The binder covers a surface of a DUF3297 family protein from Caulobacteraceae that is made of short strands, an adjoining helix and several loops. This surface mixes hydrophobic side chains with polar groups and exposed backbone. The binder is a 120-residue nanobody (VHH), whose three variable loops are called CDR1, CDR2 and CDR3.

Target sequence: MADDLPDRLCTNPRSPYYDETLLQQGIGIRFRGEEKTNVDEYCVSEGWVKVAVGNKVDRKGNPMTIKLSGPVEPYLKPNE

Starting nanobody: QVQLQESGGGSVQAGGSLRLSCVASGSIRYINSMDWYRQAPGKQRELVAGILIRGRTKYGDFVKGRFTISRDNAKNTVYLQMDSLKPEDTAVYYCAAVVIFSLSRRERYWGHGTQVTVSS

Structure prediction before any mutation:
Amino acid sequence: MADDLPDRLCTNPRSPYYDETLLQQGIGIRFRGEEKTNVDEYCVSEGWVKVAVGNKVDRKGNPMTIKLSGPVEPYLKPNE
Amino acid sequence: QVQLQESGGGSVQAGGSLRLSCVASGSIRYINSMDWYRQAPGKQRELVAGILIRGRTKYGDFVKGRFTISRDNAKNTVYLQMDSLKPEDTAVYYCAAVVIFSLSRRERYWGHGTQVTVSS
Repeated sequence: MADDLPDRLCTNPRSPYYDETLLQQGIGIRFRGEEKTNVDEYCVSEGWVKVAVGNKVDRKGNPMTIKLSGPVEPYLKPNE
Repeated sequence: QVQLQESGGGSVQAGGSLRLSCVASGSIRYINSMDWYRQAPGKQRELVAGILIRGRTKYGDFVKGRFTISRDNAKNTVYLQMDSLKPEDTAVYYCAAVVIFSLSRRERYWGHGTQVTVSS
């Protein structure tokens, strides 16, 4: 369990779950027990991640994503 | 890919002012921050100022209120207003941007730099 990481975190600055200070460092995500590097948003309590679908965007310029259900374990990566 | 283009550098007398601009183009992902760094010959590159996407700013200790960073999100542009310039500020000034590709992956991009020369 990663200390001090929020239950939900999102890369989209328009989201209420965006944290501009925290996102200056990398966030590791284990999903279903395995490292997943293409996660755009997670929620631990609801048990899901959102992953980008290629480089496509919606009409508002937000990346298109799909939601995958399962256990989520975020952690802080070393910052350099 | 993100490309950064600096402009506004040049020569000025001590006590003078310059305004640097940096325009970002390319990637449709999220820019988390845009920063200015500088490097004088024989010295390490150092942070001058940074601004986060939501507007929070930071400055290197040597700035002491003389420089102001700002941005225009509509133009993907960041500015550095440099006032009360000193010969010690002479350096190449580089624009940098941190682009978020996922929660686990971010990359820093650098411009080519613009020379600032401050004469006594």

Residues are numbered sequentially along each chain, not by an antibody scheme. All structures and binding effects described here come from computation, not experiment. Each mutant is built from and compared with the template, the best design up to that point. All mutations are in the nanobody.

## Mutant 1: L103V and R106V

With L103V and R106V in CDR3, predicted binding is essentially unchanged. L103 lies against target L9, T11 and V39 through Y42, while the shorter valine contacts target L23, I27, I29 and V39. Both make backbone hydrogen bonds with target I27 and V39, which may explain the tolerance. V106 still touches target Q24 but loses arginine's hydrogen bond to it. The starting design remains the template.

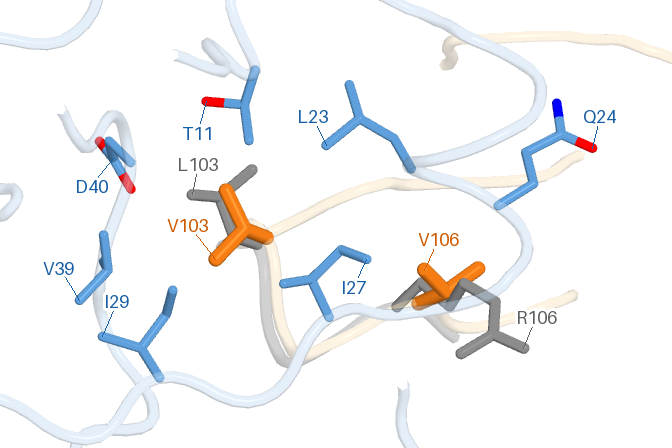
L103V and R106V near target L23, Q24, I27 and V39, with old side chains in gray, new ones in orange and target residues in blue. Dashes in these pictures mark polar contacts in a single prediction; the text follows the consensus of the predictions, so the two can differ.

## Mutant 2: R29I and I53N

R29I in CDR1 and I53N in CDR2 make no clear difference to predicted binding. Binder position 29 loses its salt bridge to target D40 and now only grazes target P63. N53 keeps isoleucine's contacts with target P13 and Y18 and adds a backbone hydrogen bond to target E20. Either the salt bridge contributes little or gains elsewhere offset it. Neither mutation is kept.

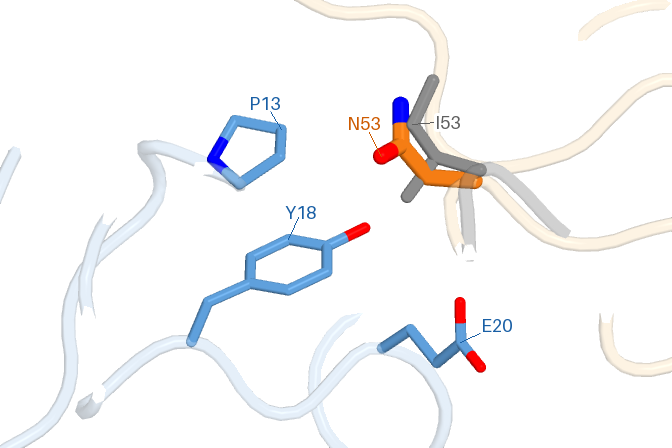
I53N beside target P13, Y18 and E20.

## Mutant 3: N32M and L103T

Predicted binding is improved by N32M in CDR1 together with L103T. N32 hydrogen-bonds to target Y18 and the E20 backbone, whereas methionine rests against L23 and Q24 of the target helix. T103 touches fewer residues than leucine, but preserves the backbone pairing with target I27 and V39 and adds a hydrogen bond to the I27 backbone. Threonine plausibly suits this strand edge because it is branched and carries a hydroxyl. Either mutation could drive the gain, and both enter the template.

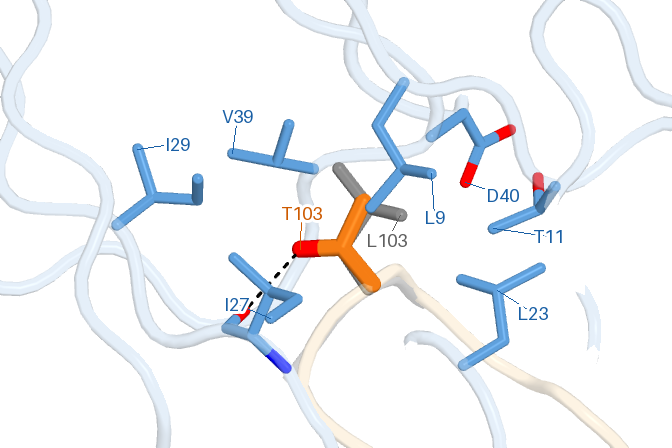
L103T among target L9, L23, I27 and V39.

## Mutant 4: R29S and S102E

Combining R29S with S102E in CDR3 greatly reduces predicted binding. S29 gives up the salt bridge to target D40 and has no lasting contact. Glutamate at binder position 102 replaces serine's hydrogen bond to the target T37 backbone with one to the N38 backbone. Mutant 2 tolerates losing the salt bridge, so suspicion falls on the larger, negatively charged glutamate near target D40, though its effect is not isolated. The template stays as it is.

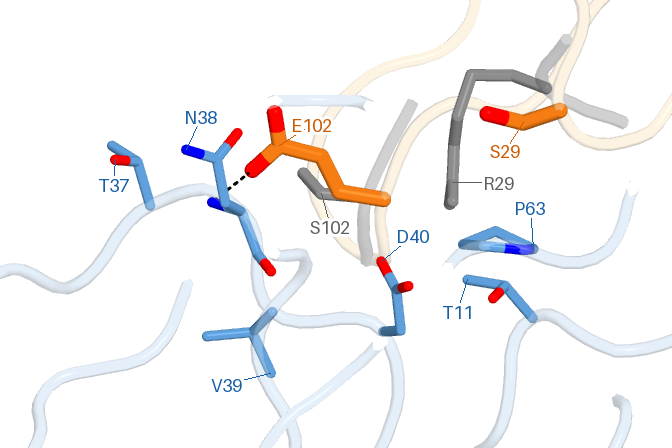
S102E and R29S with target T37, N38, D40 and P63.

## Mutant 5: S104A and R106K

The CDR3 pair S104A and R106K leaves predicted binding about the same. Alanine loses serine's hydrogen bond to the target T37 backbone but retains the backbone pairing with target I27, suggesting that the hydroxyl is dispensable. Lysine, like arginine, lies against target Q24, and its hydrogen bond goes to the backbone of that residue instead of L23. Neither change is adopted.

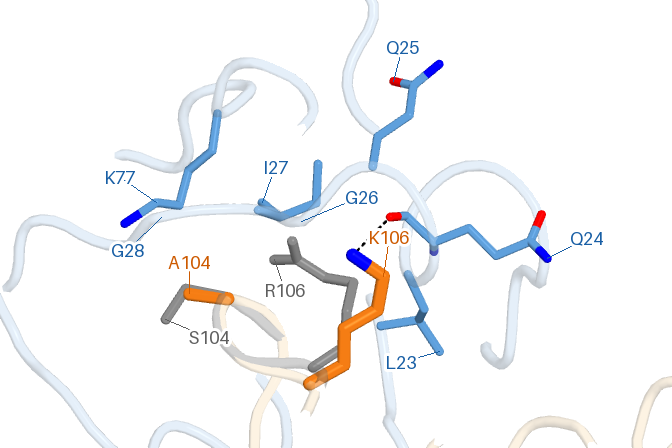
S104A and R106K near target L23, Q24 and I27.

## Mutant 6: R29Y and S33T

R29Y and S33T, both in CDR1, improve predicted binding. Tyrosine gives up the salt bridge to target D40 but stays against target P63, which binder I28 now also reaches. T33 brushes target Q24, where serine has no persistent partner. An aromatic ring is a reasonable neighbor for proline, but these modest contacts do not fully explain the gain. Both mutations are carried forward.

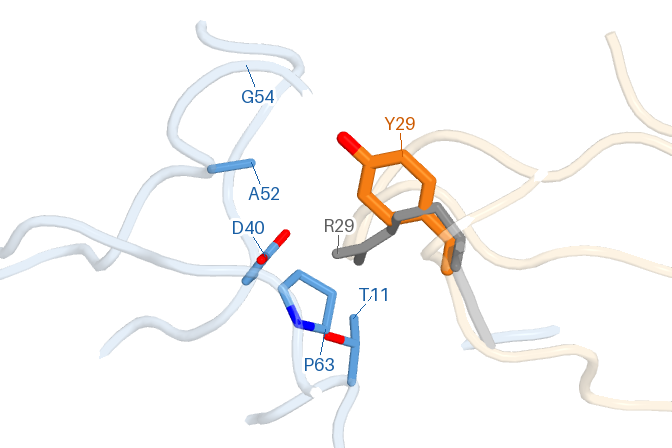
R29Y with target D40, A52, G54 and P63.

## Mutant 7: L52G and I53A

Shortening two CDR2 side chains with L52G and I53A improves predicted binding. Binder position 52 only skims target E20, before and after. Alanine retains isoleucine's contact with target P13, adds target Y18 and forms a backbone hydrogen bond to target E20. Binder Y30 also gains target N62, and binder T103 gains target L23. Removing bulk may let the loops settle closer to the surface. This mutant becomes the template.

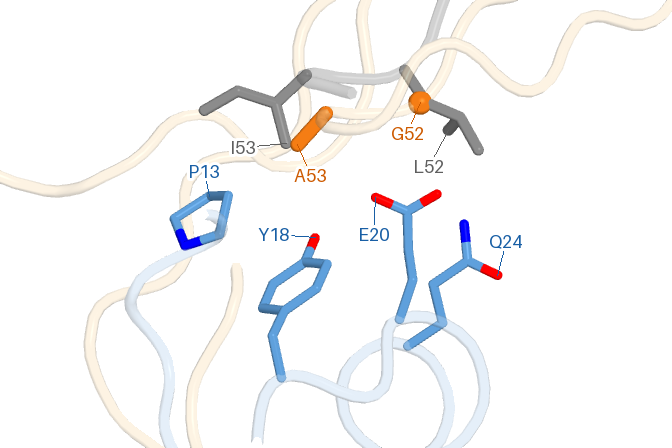
I53A and L52G facing target P13, Y18, E20 and Q24.

## Mutant 8: Y29R and M32N

When Y29R and M32N restore two starting residues, predicted binding is reduced. Arginine recovers the salt bridge to target D40, replacing tyrosine's light contacts around target A52, G54, N55 and P63. Asparagine hydrogen-bonds to target Y18, Q24 and the E20 backbone, but lacks methionine's contact with target L23. Binder I28 and Y30 also lose loop contacts. The added polar bonds apparently fail to compensate, perhaps because these groups already interact well with water. The template is retained.

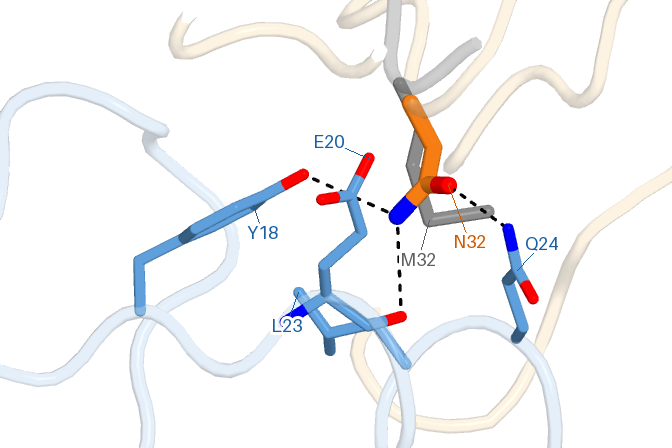
M32N beside target Y18, E20, L23 and Q24.

## Mutant 9: Y29F and Y30F

Removing two CDR1 hydroxyls through Y29F and Y30F reduces predicted binding. F29 no longer maintains even tyrosine's light contacts. F30 still covers target T11, N12, P13 and P63, but loses the hydrogen bonds to target N12 and N62. At least one hydroxyl appears useful among these polar loop residues, although the pair cannot show which. Both tyrosines stay in the template.

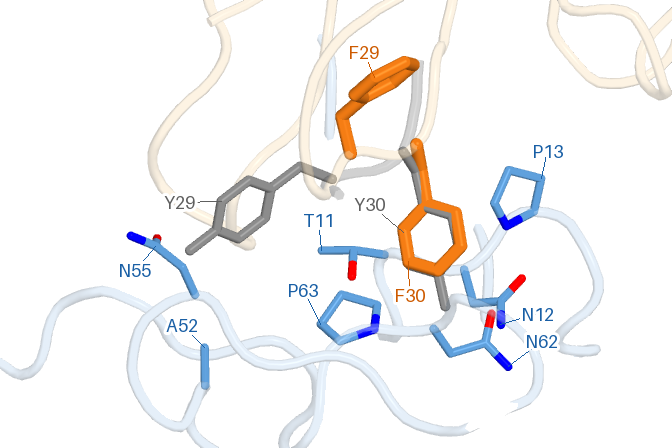
Y30F and Y29F near target N12, P13, N55, N62 and P63.

## Mutant 10: M32N and S102G

Predicted binding is sharply reduced with M32N and S102G. Asparagine again trades contact with target L23 for hydrogen bonds. Serine at binder position 102 bonds to the target T37 backbone and sits against target N38 and V39, while glycine makes only glancing contacts. The drop exceeds that of mutant 8, which shares M32N, suggesting a cost from the missing serine or a more flexible CDR3. The mutant is set aside.

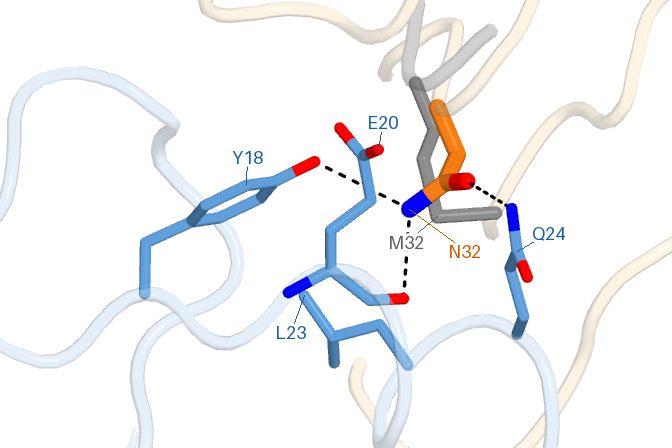
M32N with target Y18, E20, L23 and Q24.

## Mutant 11: T103S and R106I

T103S with R106I causes a large reduction in predicted binding. Threonine nestles among target L9, L23, I27 and V39. Serine loses these contacts and the backbone pairing, ending up loosely beside target N38, A52 and G54. Binder position 106 exchanges target Q24 for L23. Since leucine, valine and threonine all sustain the pairing, serine may offer too little nonpolar surface to seat CDR3, though I106 could contribute. Neither mutation is kept.

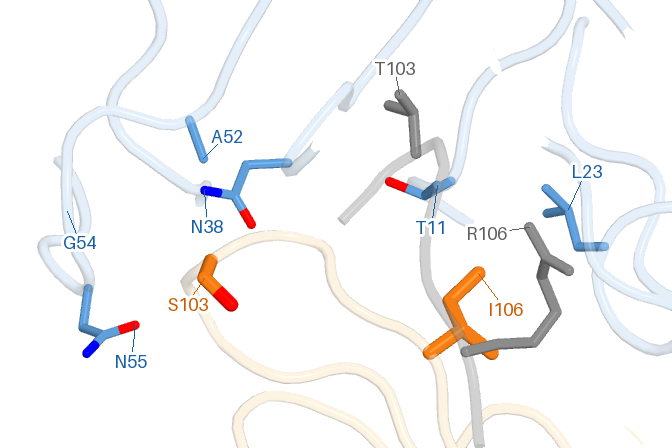
T103S and R106I with target L23, N38, A52 and G54, the old binder overlaid on the new pose.

## Mutant 12: M32V and T103D

The pair M32V and T103D also strongly reduces predicted binding. The nanobody shifts on the target. Valine reaches only target E20, losing methionine's contacts with L23 and Q24. Aspartate abandons threonine's backbone pairing and lies loosely near target N38, A52, G54 and N55. A charge is probably costly in the hydrophobic site that threonine occupies, and valine may be too short to span the helix surface. The template stands.

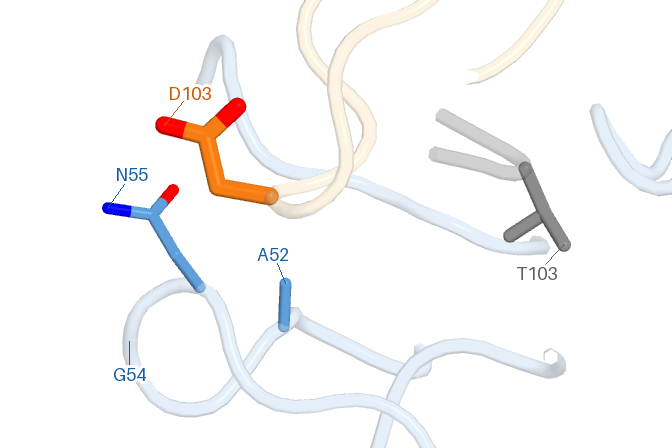
T103D near target A52, G54 and N55, the old binder overlaid on the new pose.

## Mutant 13: R54S and R106Q

Replacing two arginines, through R54S in CDR2 and R106Q, reduces predicted binding. R54 hydrogen-bonds to the backbone of target P13 and S15 and lies along target Y18, whereas serine only brushes target E20. Q106 swaps contact with target Q24 for a hydrogen bond to the L23 backbone. Position 106 tolerates valine and lysine in earlier mutants, so lost reach at position 54 is the likelier cause. Both arginines are retained.

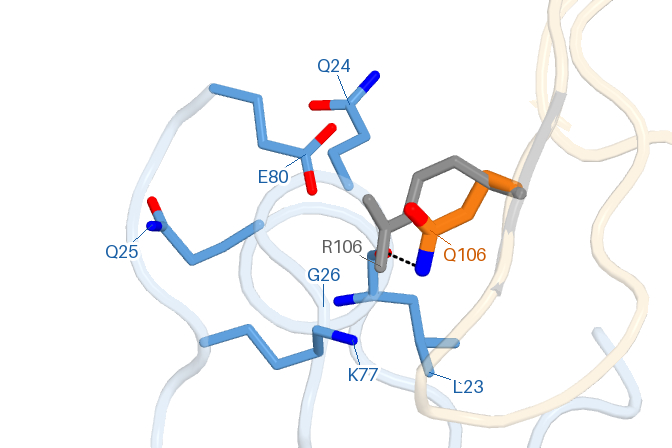
R106Q near target L23, Q24 and Q25.

## Mutant 14: I28V and F101V

I28V in CDR1 and F101V in CDR3 leave predicted binding essentially unchanged. Isoleucine rests on target N55, K56 and V57, while valine only grazes N55 and P63. Binder position 101 is marginally in contact with target D40 with either side chain. Both positions seem tolerant of a smaller hydrophobic residue, but the mutations are not adopted.

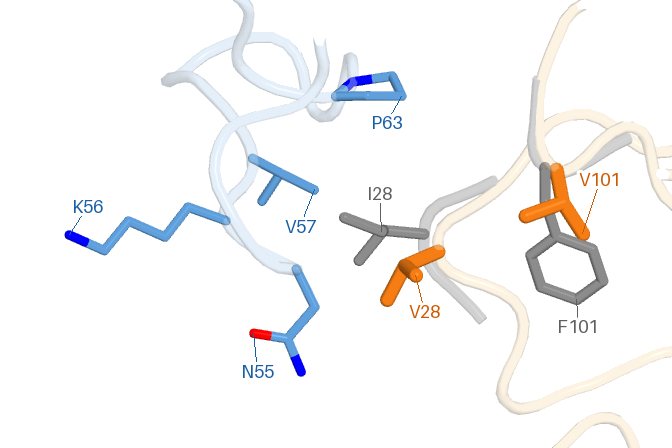
I28V and F101V with target N55, K56, V57 and P63.

## Mutant 15: Y29I and S104G

With Y29I and S104G, predicted binding is greatly reduced. The complex cannot be modelled reliably, so the fate of Y29's light contacts and S104's backbone pairing with target I27 is unknown. Isoleucine at 29 and alanine at 104 are each tolerated on earlier templates. One possibility is that glycine makes the paired segment too flexible, but losing the tyrosine may also matter. The template is unaltered.

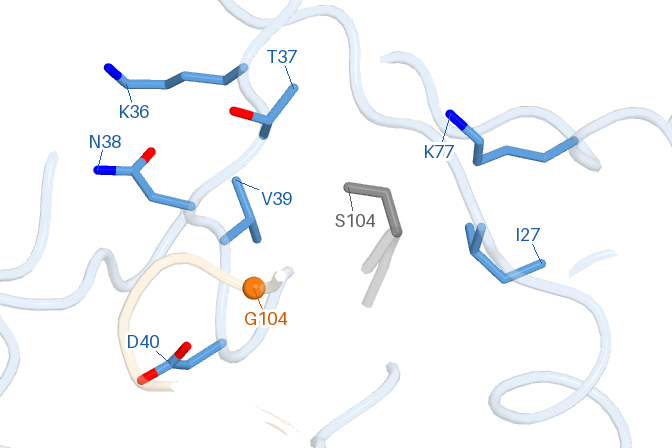
S104G near target I27, T37 and V39, with the mutant overlaid on the earlier design's pose.

## Mutant 16: Y30F and R54H

Predicted binding holds about level with Y30F and R54H. F30 loses the hydrogen bonds to target N12 and N62, yet its ring still contacts both, along with P13 and P63. Histidine preserves arginine's contact with target Y18 and its bond to the P13 backbone, losing the bond to S15. The Y30 hydroxyl thus seems dispensable here, which points tentatively to Y29F as the liability in mutant 9. Neither mutation is carried forward.

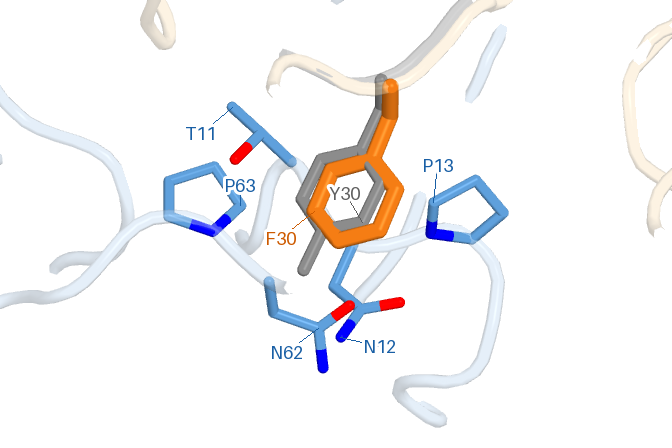
Y30F against target N12, P13, N62 and P63.

## Mutant 17: Y30H and S102Y

Y30H combined with S102Y reduces predicted binding. Histidine still touches target N12, P13 and P63, but loses T11, N62 and tyrosine's hydrogen bonds. Y102 lies against target T37, N38 and V39 without serine's bond to the T37 backbone. The smaller ring at 30, the added bulk at 102, or both may be responsible. The template is kept.

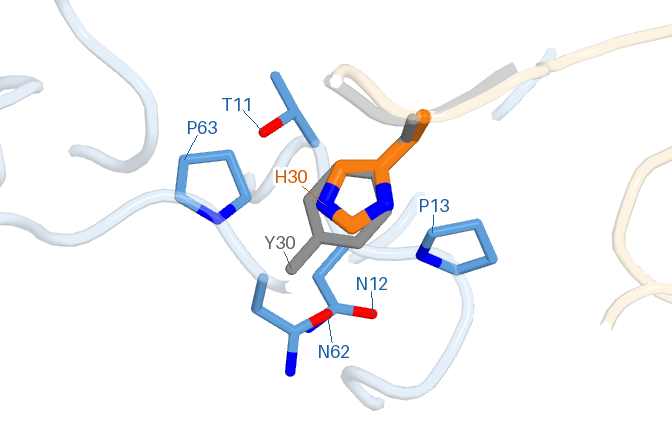
Y30H with target T11, N12, P13, N62 and P63.

## The resulting design

Mutant 7 is the best design overall, carrying R29Y, N32M, S33T, L52G, I53A and L103T. Its predicted binding is greatly improved over the start, and its interface is modelled with confidence.

Final nanobody: QVQLQESGGGSVQAGGSLRLSCVASGSIYYIMTMDWYRQAPGKQRELVAGIGARGRTKYGDFVKGRFTISRDNAKNTVYLQMDSLKPEDTAVYYCAAVVIFSTSRRERYWGHGTQVTVSS

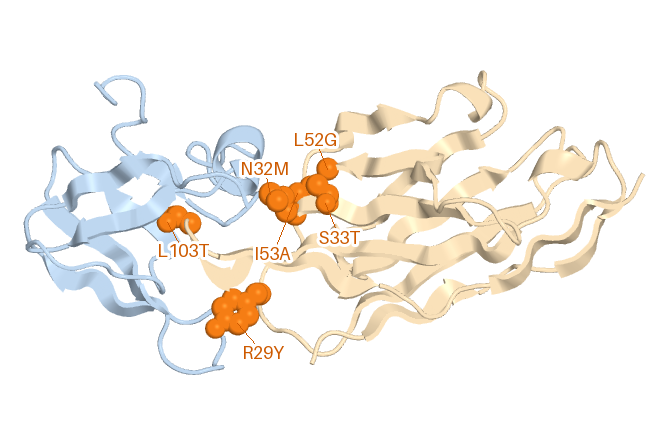
The whole final complex, with the target in pale blue, the binder in pale orange and side chains that differ from the start as orange spheres.

## What the predictions favor

Because the mutations come in pairs, preferences at single positions are inferences. The predictions favor a CDR3 whose backbone pairs with target I27 and V39 through binder positions 103 and 104. Position 103 suits an uncharged side chain with some nonpolar bulk, with threonine in the best design. Serine is preferred at 102, where it bonds to the target T37 backbone, and serine or alanine serves at 104.

In CDR1, the predictions favor methionine at 32 against target L23 and Q24, tyrosine or phenylalanine at 30 over target P13 and P63, and tyrosine at 29 even at the cost of a salt bridge. In CDR2, they favor small residues at 52 and 53, with arginine or histidine at 54 to reach target Y18 and the P13 backbone. Positions 28, 101 and 106 tolerate some variation.

The changes to avoid are those that accompany reduced predicted binding: serine or aspartate at 103, glycine at 102 or 104, glutamate or tyrosine at 102, shorter side chains at 32, and serine at 54.